Interviewer: The target is a thioredoxin family protein from Comamonas: MSMGTRPGTTLWQPITDCADLQTRLPSAPTALVLWGGTHCGVCQAIAPRLAAMAAEHFPQLPLLYVDCQATPAACAQYGVFTLPVLRLYVNGHSALEYARAFGVAQVQQEVAAVLARLAALED

The starting nanobody, numbered sequentially along its chain: QVQLVESGGGLVQPRGSLRLSCAASGFTSSLVFMSWYRQAPGKEREMVSTILWFGSTANYSDSVKGRFTISRDNAKNTVYLHMNSLKPEDTAVYYCNAISKKNNPWGQGTQVTVSS

The predicted pose of the binder on its target:
């Protein structure tokens, strides 16, 4: 299943190398990461809804996707043993985590709160 | 800069309980969230729990959900990790971490050992 083919902050960008993820997360001010898989129906159903929500509300938030079947090291290194897992990272540290079953409205509200806090603080 | 000091580690029997504390000092007005991580020998450091410094949101790794509770006391600039139903697999050095606009410090760590 394709998670989108164009570059952009509001489209899932596939991670195919664990080392790339380990480099990108500490350097990114914020990133939303979804761990999923080809055989995860919940992941396939929620991924496009999360992307649409992020495109509307958080257009500058990078969206990264890890297929645990294709890139198992990226899941093992990050302690992901059930799917889906969704995390908001801030400077490489997990600010929010959701596992197995969660709603897009909840994610939107909580991500917005973290990003608002970051925006309110002096650079 | 924000600085962190952990306390409360020790030796505990299985199914026992322990409370860790992490006191933050310095520019605490710049805090966004605080977390507990742990690292067992030969393993990578892993997130245990995170709490937003403002608001009520707290998150837990699946391995500790239902057994550990994170809380904070903003008046004391302190975060607590209440660990219940402890297992030998919880044995690790536990680290407090803070994310702020200025720096992202780690504490020095506190050892938790759950005897088998």
């Amino acid at each position: 299943m394709s998670m989108g083919t164009r570059p952009g902050t509001t489209l899932w960008q596939p991670i195919t190398d664990c080392a790339d993820l380990q480099t990108r997360l500490p350097s990114a001010p914020t990133a939303l990461v979804l761990w999923g898989g080809t055989h995860c129906g919940v992941c396939q159903a929620i991924a496009p809804r999360l992307a649409a929500m992020a495109a509307e509300h958080f257009p500058q938030l990078p969206l990264l996707y890890v297929d645990c079947q294709a890139t198992p090291a990226a899941c093992a290194q990050y302690g992901v043993f059930t799917l889906p897992v969704l995390r908001l990272y801030v400077n490489g540290h997990s600010a929010l985590e959701y596992a197995r079953a969660f709603g897009v409205a909840q994610v939107q509200q909580e991500v917005a709160a973290v990003l608002a806090r970051l925006a309110a603080l002096e650079d | 800069q924000v600085q962190l000091v952990e306390s409360g580690g020790g030796l505990v029997q299985p199914r026992g309980s322990l409370r860790l504390s992490c006191a933050a000092s310095g520019f605490t007005s710049s805090l966004v969230f605080m977390s507990w991580y742990r690292q067992a020998p030969g393993k990578e450091r892993e997130m245990v729990s995170t709490i937003l410094w403002f608001g009520s949101t707290a998150n837990y790794s699946d391995s500790v959900k239902g057994r550990f509770t994170i809380s904070r006391d903003n008046a004391k600039n302190t975060v607590y990790l209440h660990m219940n139903s402890l297992k030998p697999e919880d044995t690790a050095v536990y680290y407090c971490n803070a994310i702020s606009k200025k720096n992202n410090p780690w504490g020095q760590g506190t050892q938790v050992t759950v005897s088998s």

Designer: All structures and binding outcomes here are computer predictions, not measurements.

Interviewer: Would Asn59Asp + Ile99Leu hurt how this binder sticks to the target?

Designer: Yes, it's predicted to hurt badly. The binder's Asn59, in CDR2, hydrogen-bonds to the backbone of target Glu97, and Ile99, in CDR3, rests against target His93. The mutant finds no reliable pose. Aspartate may be repelled by Glu97, but either replacement could be responsible.

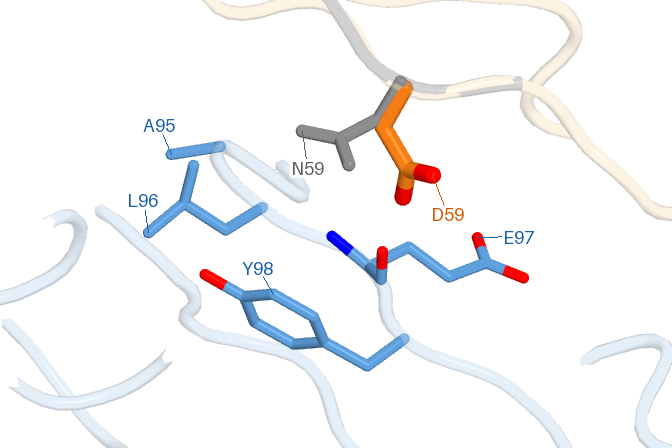
Asn59Asp laid onto the earlier pose near target Leu96 and Glu97, with the old side chain gray, the new one orange and target residues blue. Throughout, dashed lines are the polar contacts of just the one model drawn; the discussion ignores those that don't recur across predictions.

Interviewer: Does Ser29Phe + Leu31Ile leave binding intact?

Designer: No, it severely impairs predicted binding. Both original CDR1 residues hydrogen-bond through their backbones to target Arg117, and the mutant has no convincing pose. Added bulk or branching might distort the loop.

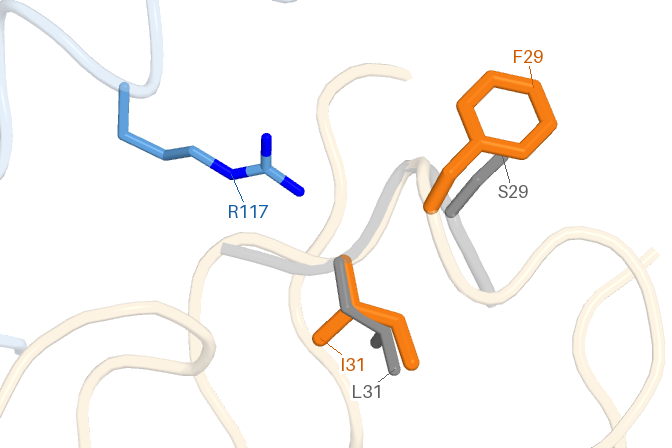
Ser29Phe + Leu31Ile beside target Arg117.

Interviewer: What's the likely effect of Ser30Arg?

Designer: Likely a gain in binding, making this the best design so far. Serine grazes target Leu121, and arginine also brushes Arg117 and Glu122. Meanwhile, the binder's Lys101 gains hydrogen bonds to the backbones of target Leu118 and Leu121, and touches Asp123. Positive charge plausibly suits the target's acidic tail, though the benefit may be indirect.

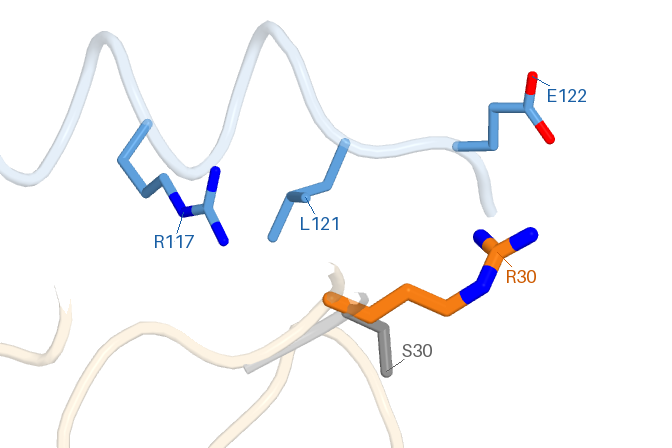
Ser30Arg with target Arg117, Leu121 and Glu122.

Interviewer: Would Ala58Thr + Ile99Val + Asn104Ser hurt binding?

Designer: No, it should help, actually, and all three are carried forward. Position 58 makes no lasting contact either way. Valine keeps isoleucine's contacts with target Val90 and His93, while Ser104 settles against His93, which asparagine only skimmed. Smaller CDR3 side chains may fit that histidine better, but the credit belongs to the group.

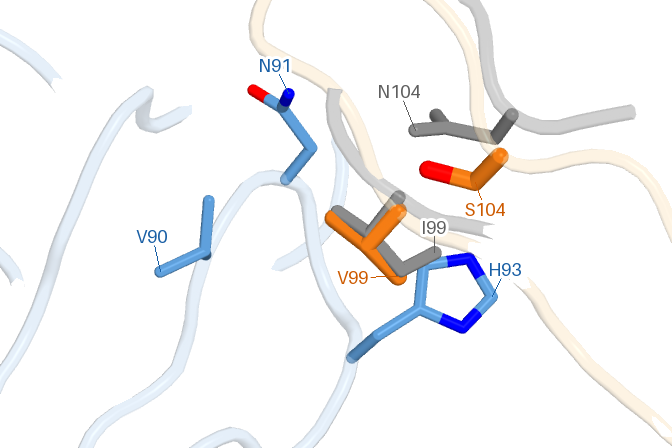
Ile99Val + Asn104Ser with target Val90, Asn91 and His93.

Interviewer: Does binding survive Ser29Asn + Arg30Pro + Phe33Gly?

Designer: No, it's predicted to fall sharply. The binder's Phe33 covers target Val90, His93, Ser94 and Ala95, and glycine leaves that patch bare. Pro30 only grazes Leu121, and binder positions 29 and 31 lose their bonds to Arg117. New bonds to His93 apparently can't compensate.

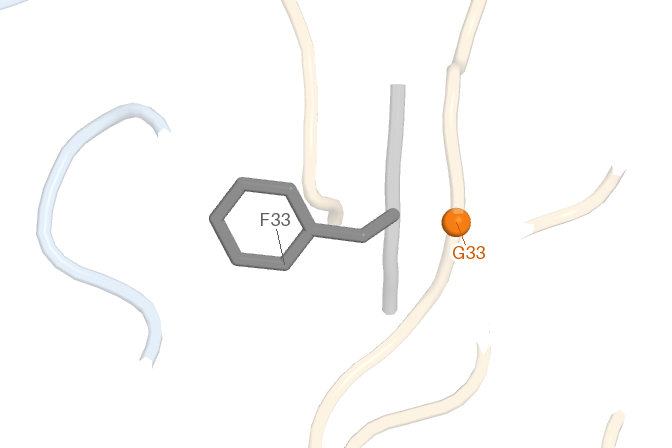
Phe33Gly, with the old binder laid onto the new pose and no target residue close enough to draw.

Interviewer: What should we expect from Leu31Tyr + Asn97Thr + Ser104Tyr?

Designer: Likely a loss in binding. Tyr31 keeps the backbone bond to target Arg117, and Tyr104 touches target Asn91 as well as His93. But the binder's Thr97 lacks asparagine's hydrogen bond to His93, and its Phe54 leaves target Val114. Those losses may outweigh the added contact.

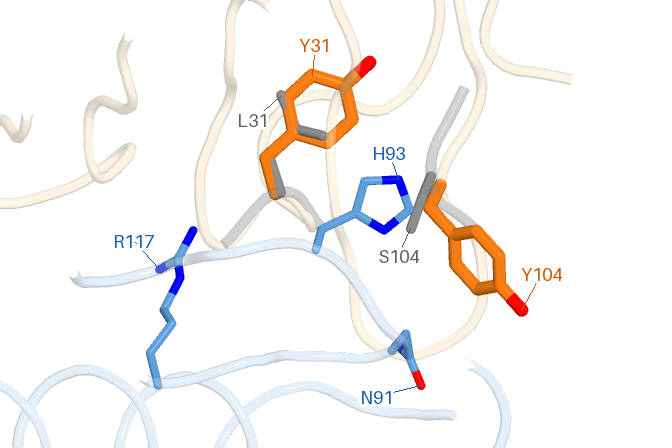
Ser104Tyr + Leu31Tyr with target Asn91, His93 and Arg117.

Interviewer: Would Phe54Pro + Gly55Ser weaken the binder's hold?

Designer: No, it's predicted to help, and this becomes the best design so far. Phe54 lies against target Ala113, Val114 and Arg117, whereas proline just brushes Arg117. Position 55 has no steady contact before or after, and the binder's framework Met47 gains one with target Ser94. The contacts hardly explain the gain; perhaps the pair stiffens CDR2 in a useful shape.

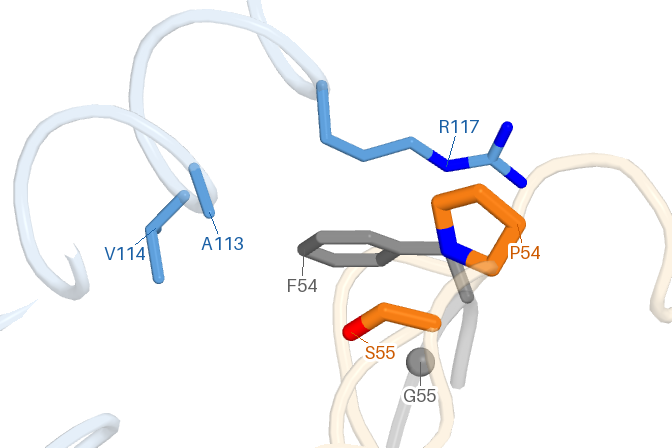
Phe54Pro + Gly55Ser near target Ala113, Val114 and Arg117.

Interviewer: Does Ser29Pro + Pro54Tyr + Lys102Tyr leave binding intact?

Designer: No, predicted binding is much worse. Pro29 keeps the backbone bond to target Arg117, Tyr54 leans on that arginine, and Tyr102 hydrogen-bonds to target Asp123, which lysine only grazed. Binder Met47 leaves target Ser94, but the contacts don't account for such a drop.

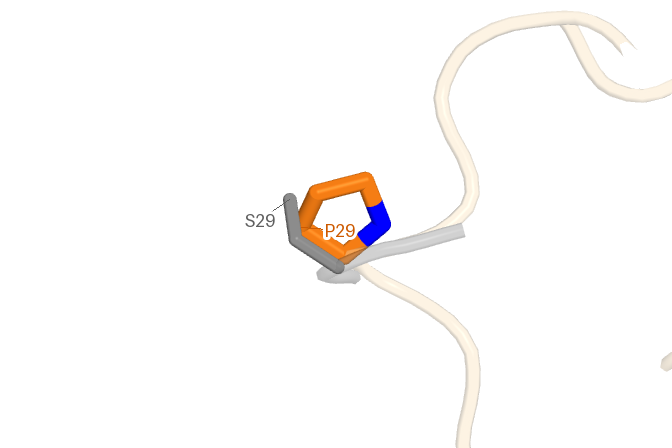
Ser29Pro, with no target residue close enough to draw.

Interviewer: What's the likely effect of Phe33Leu + Lys101Asn?

Designer: Likely a large loss. Leucine retains only target Ala95 from the patch under the ring. The binder's Lys101, in CDR3, bonds to target Asn91 and the backbones of Leu118 and Leu121, and forms a salt bridge with Asp123. Shorter, uncharged asparagine holds only Leu121. Either change could be costly.

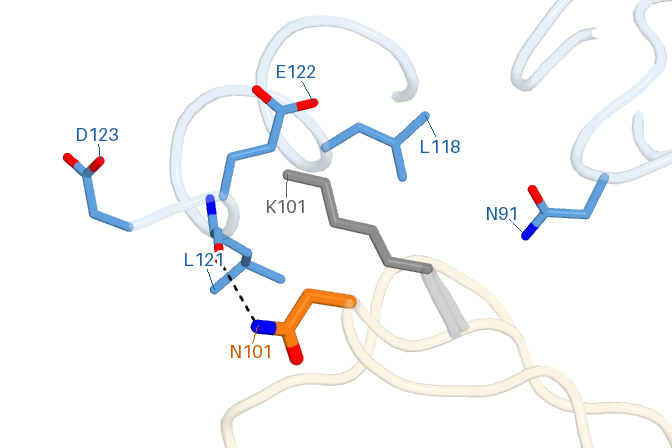
Lys101Asn with target Asn91, Leu118, Leu121 and Asp123.

Interviewer: Would Arg30Tyr + Asn59Tyr hurt?

Designer: Yes, it's predicted to hurt a lot. In the best design so far, Arg30 hydrogen-bonds to the backbone of target Glu122, and Asn59 to that of Glu97. The tyrosines lose both bonds, though Tyr59 touches target Leu96 and Glu110. Aromatic contact seems a poor exchange for them.

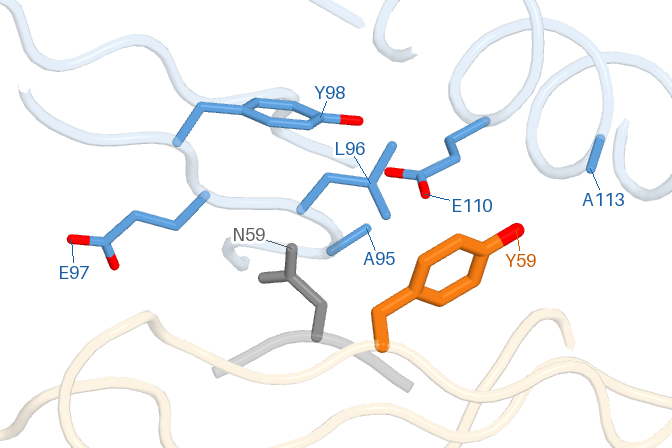
Asn59Tyr with target Leu96, Glu97 and Glu110.

Interviewer: Is binding preserved with Ser29Tyr + Ser100His + Ser104Arg?

Designer: No, it's heavily impaired in the prediction, with no dependable pose. These binder serines sit by target Arg117, Asn91 and His93, respectively. Larger side chains may crowd the interface, but I can't single one out.

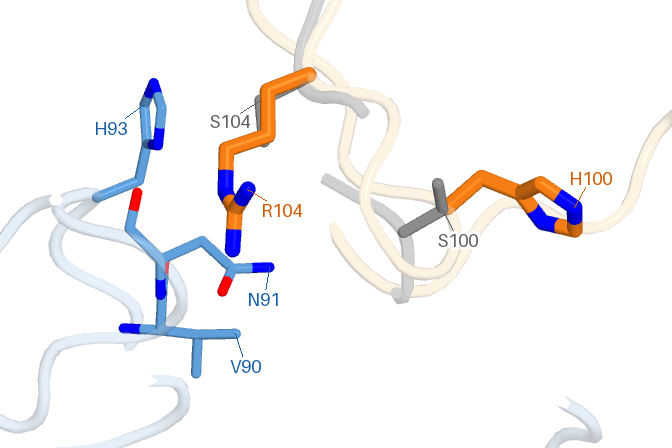
Ser104Arg + Ser100His laid onto the earlier pose near target Val90, Asn91 and His93.

Interviewer: How is Phe33Leu + Leu52Ala + Val99Thr likely to fare?

Designer: Likely a steep loss in binding. The pose shifts: Leu33 misses target Ser94, Ala52 touches Ala95 instead of Val114, and Thr99 trades Val90 and His93 for a backbone bond to Asn91. Each replacement shrinks a hydrophobic side chain or makes it polar, which probably loosens the fit.

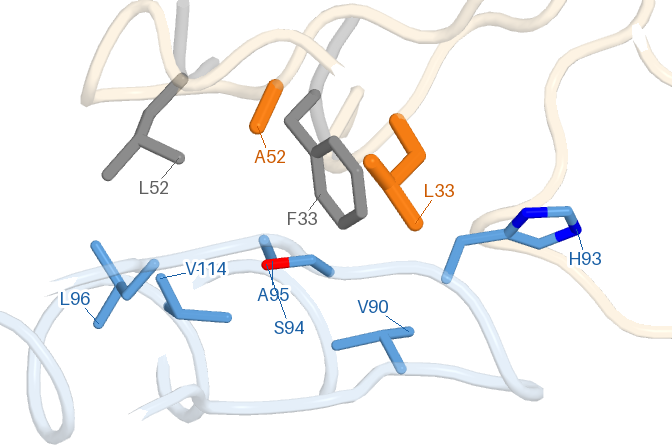
Phe33Leu + Leu52Ala with target Val90, His93, Ser94, Ala95 and Val114.

Interviewer: Would Lys101Ile hurt how the binder sticks?

Designer: Yes, it's predicted to hurt greatly. Isoleucine still touches target Leu121, but the hydrogen bonds and the Asp123 salt bridge disappear. As a lone replacement, this shows that the lysine itself matters, presumably because its long chain lies along the leucines and delivers a charged hydrogen-bond donor to the tail.

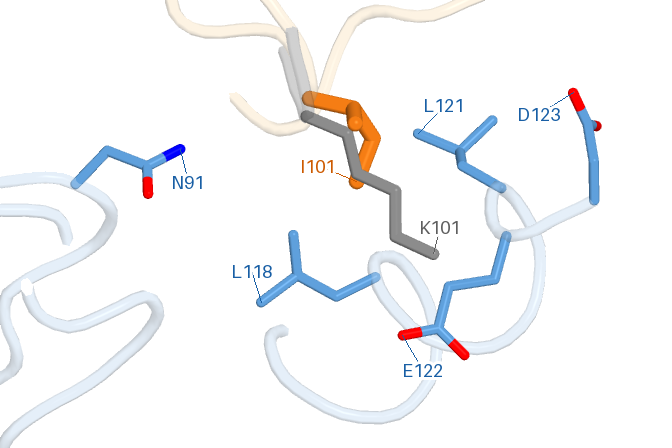
Lys101Ile with target Asn91, Leu118, Leu121 and Asp123.

Interviewer: Does Phe33Trp + Thr50Ser + Lys101Arg leave binding intact?

Designer: No, predicted binding drops steeply, and no credible pose emerges. The changes look conservative, but disturb the ring over the target's strand, Thr50's hold on target Ser94 and Ala95, and the lysine's network together. Shape may matter as much as chemical class, though the cause is unresolved.

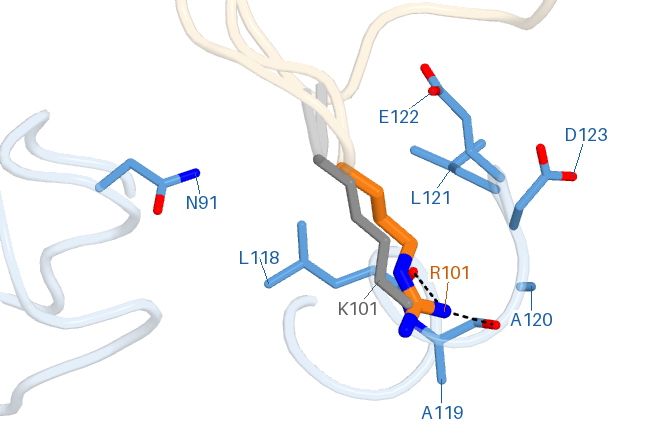
Lys101Arg with target Asn91, Leu118, Leu121 and Asp123.

Interviewer: What's the likely effect of Lys102Arg?

Designer: Likely no real change, so lysine stays. Arginine turns a glancing contact with target Asp123 into a hydrogen bond to its backbone, and binder Glu44 gains one to target Gln77. Such peripheral bonds may offer little over bonding to water.

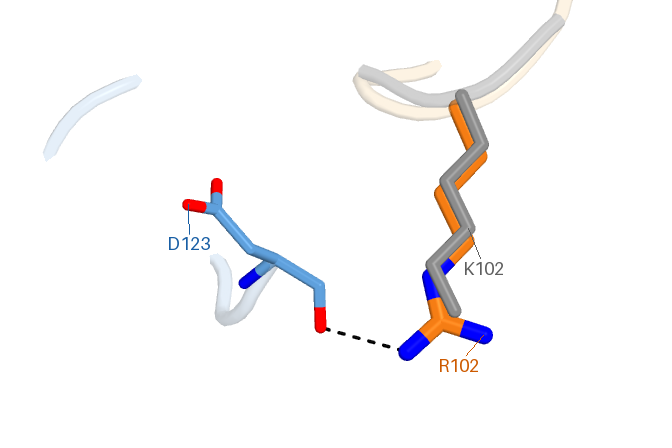
Lys102Arg beside target Asp123.

Interviewer: Would Leu31Phe + Asn59Arg + Val99Ile hurt binding?

Designer: Yes, a large loss is predicted. Phe31 keeps the bond to target Arg117, and Arg59 keeps the one to Glu97 while adding a salt bridge with Glu110. However, Ile99 misses target Val90, and binder Tyr37, Met47 and Thr50 lose contacts with target Ser94 or Ala95. The bulkier residues may unseat the binder from that strand.

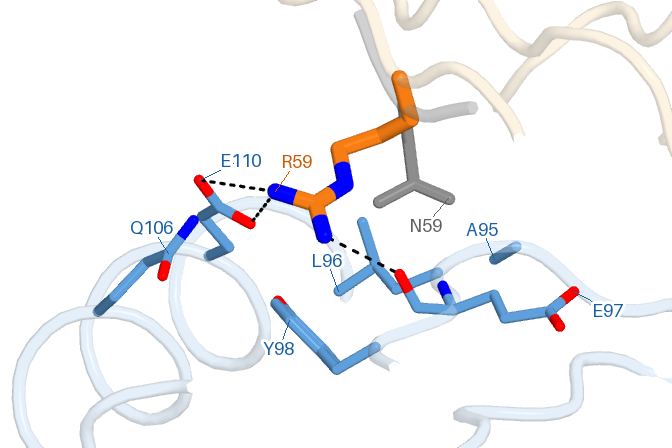
Asn59Arg with target Leu96, Glu97, Tyr98 and Glu110.

Interviewer: Does Pro54Phe + Ser100Trp leave binding intact?

Designer: No, it impairs predicted binding. Phenylalanine regains target Ala113, Val114 and Arg117, and Trp100 makes a backbone bond to target Asn91, which serine only skimmed. Yet binder Lys101 loses its bond to target Leu118, perhaps nudged by its larger neighbor.

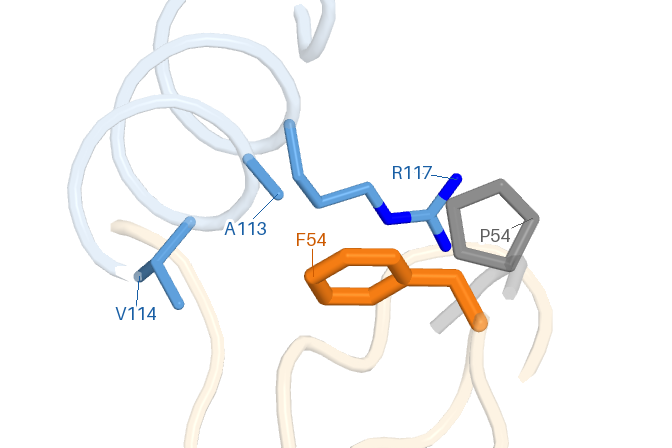
Pro54Phe with target Ala113, Val114 and Arg117.

Interviewer: Which design is best overall?

Designer: The one carrying Ser30Arg + Phe54Pro + Gly55Ser + Ala58Thr + Ile99Val + Asn104Ser. It's predicted to bind far better than the start, with a confidently modelled interface: QVQLVESGGGLVQPRGSLRLSCAASGFTSRLVFMSWYRQAPGKEREMVSTILWPSSTTNYSDSVKGRFTISRDNAKNTVYLHMNSLKPEDTAVYYCNAVSKKNSPWGQGTQVTVSS

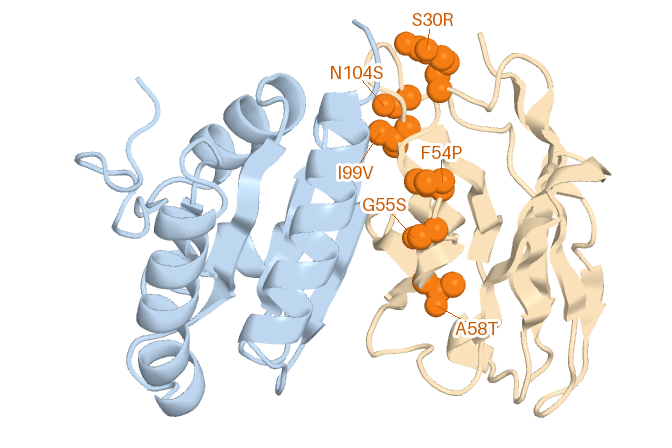
The final complex, with the target pale blue, the binder pale orange and side chains that differ from the start as orange spheres.

Interviewer: What does this target want from a binder?

Designer: The predictions favor a close fit along the target's strand from His93 to Glu97, plus neighboring Val90. The binder supplies a hydrophobic ring at Phe33, compact Val99 and Ser104 beside His93, and hydrogen bonds to the strand's backbone from Tyr37, Thr50 and Asn59. Its Asp62 pairs with target Arg100.

On the target's helix, they favor the binder's hydrophobic Val32 against Arg117 and Leu118, Leu52 against Val114, and backbone bonds from positions 29 and 31 to Arg117, with Pro54 and Ser55 nearby. At the acidic tail, they favor long, positive side chains: Arg30 and especially Lys101. Those two have support from single replacements, while the other preferences rest on contacts or grouped changes.

Avoid stripping Lys101 of its reach and charge, and be wary of replacing Phe33, Asn59 or Ser29, since every mutant that does so is predicted to be far worse. Extra bulk or contacts alone are no reason to expect tighter binding.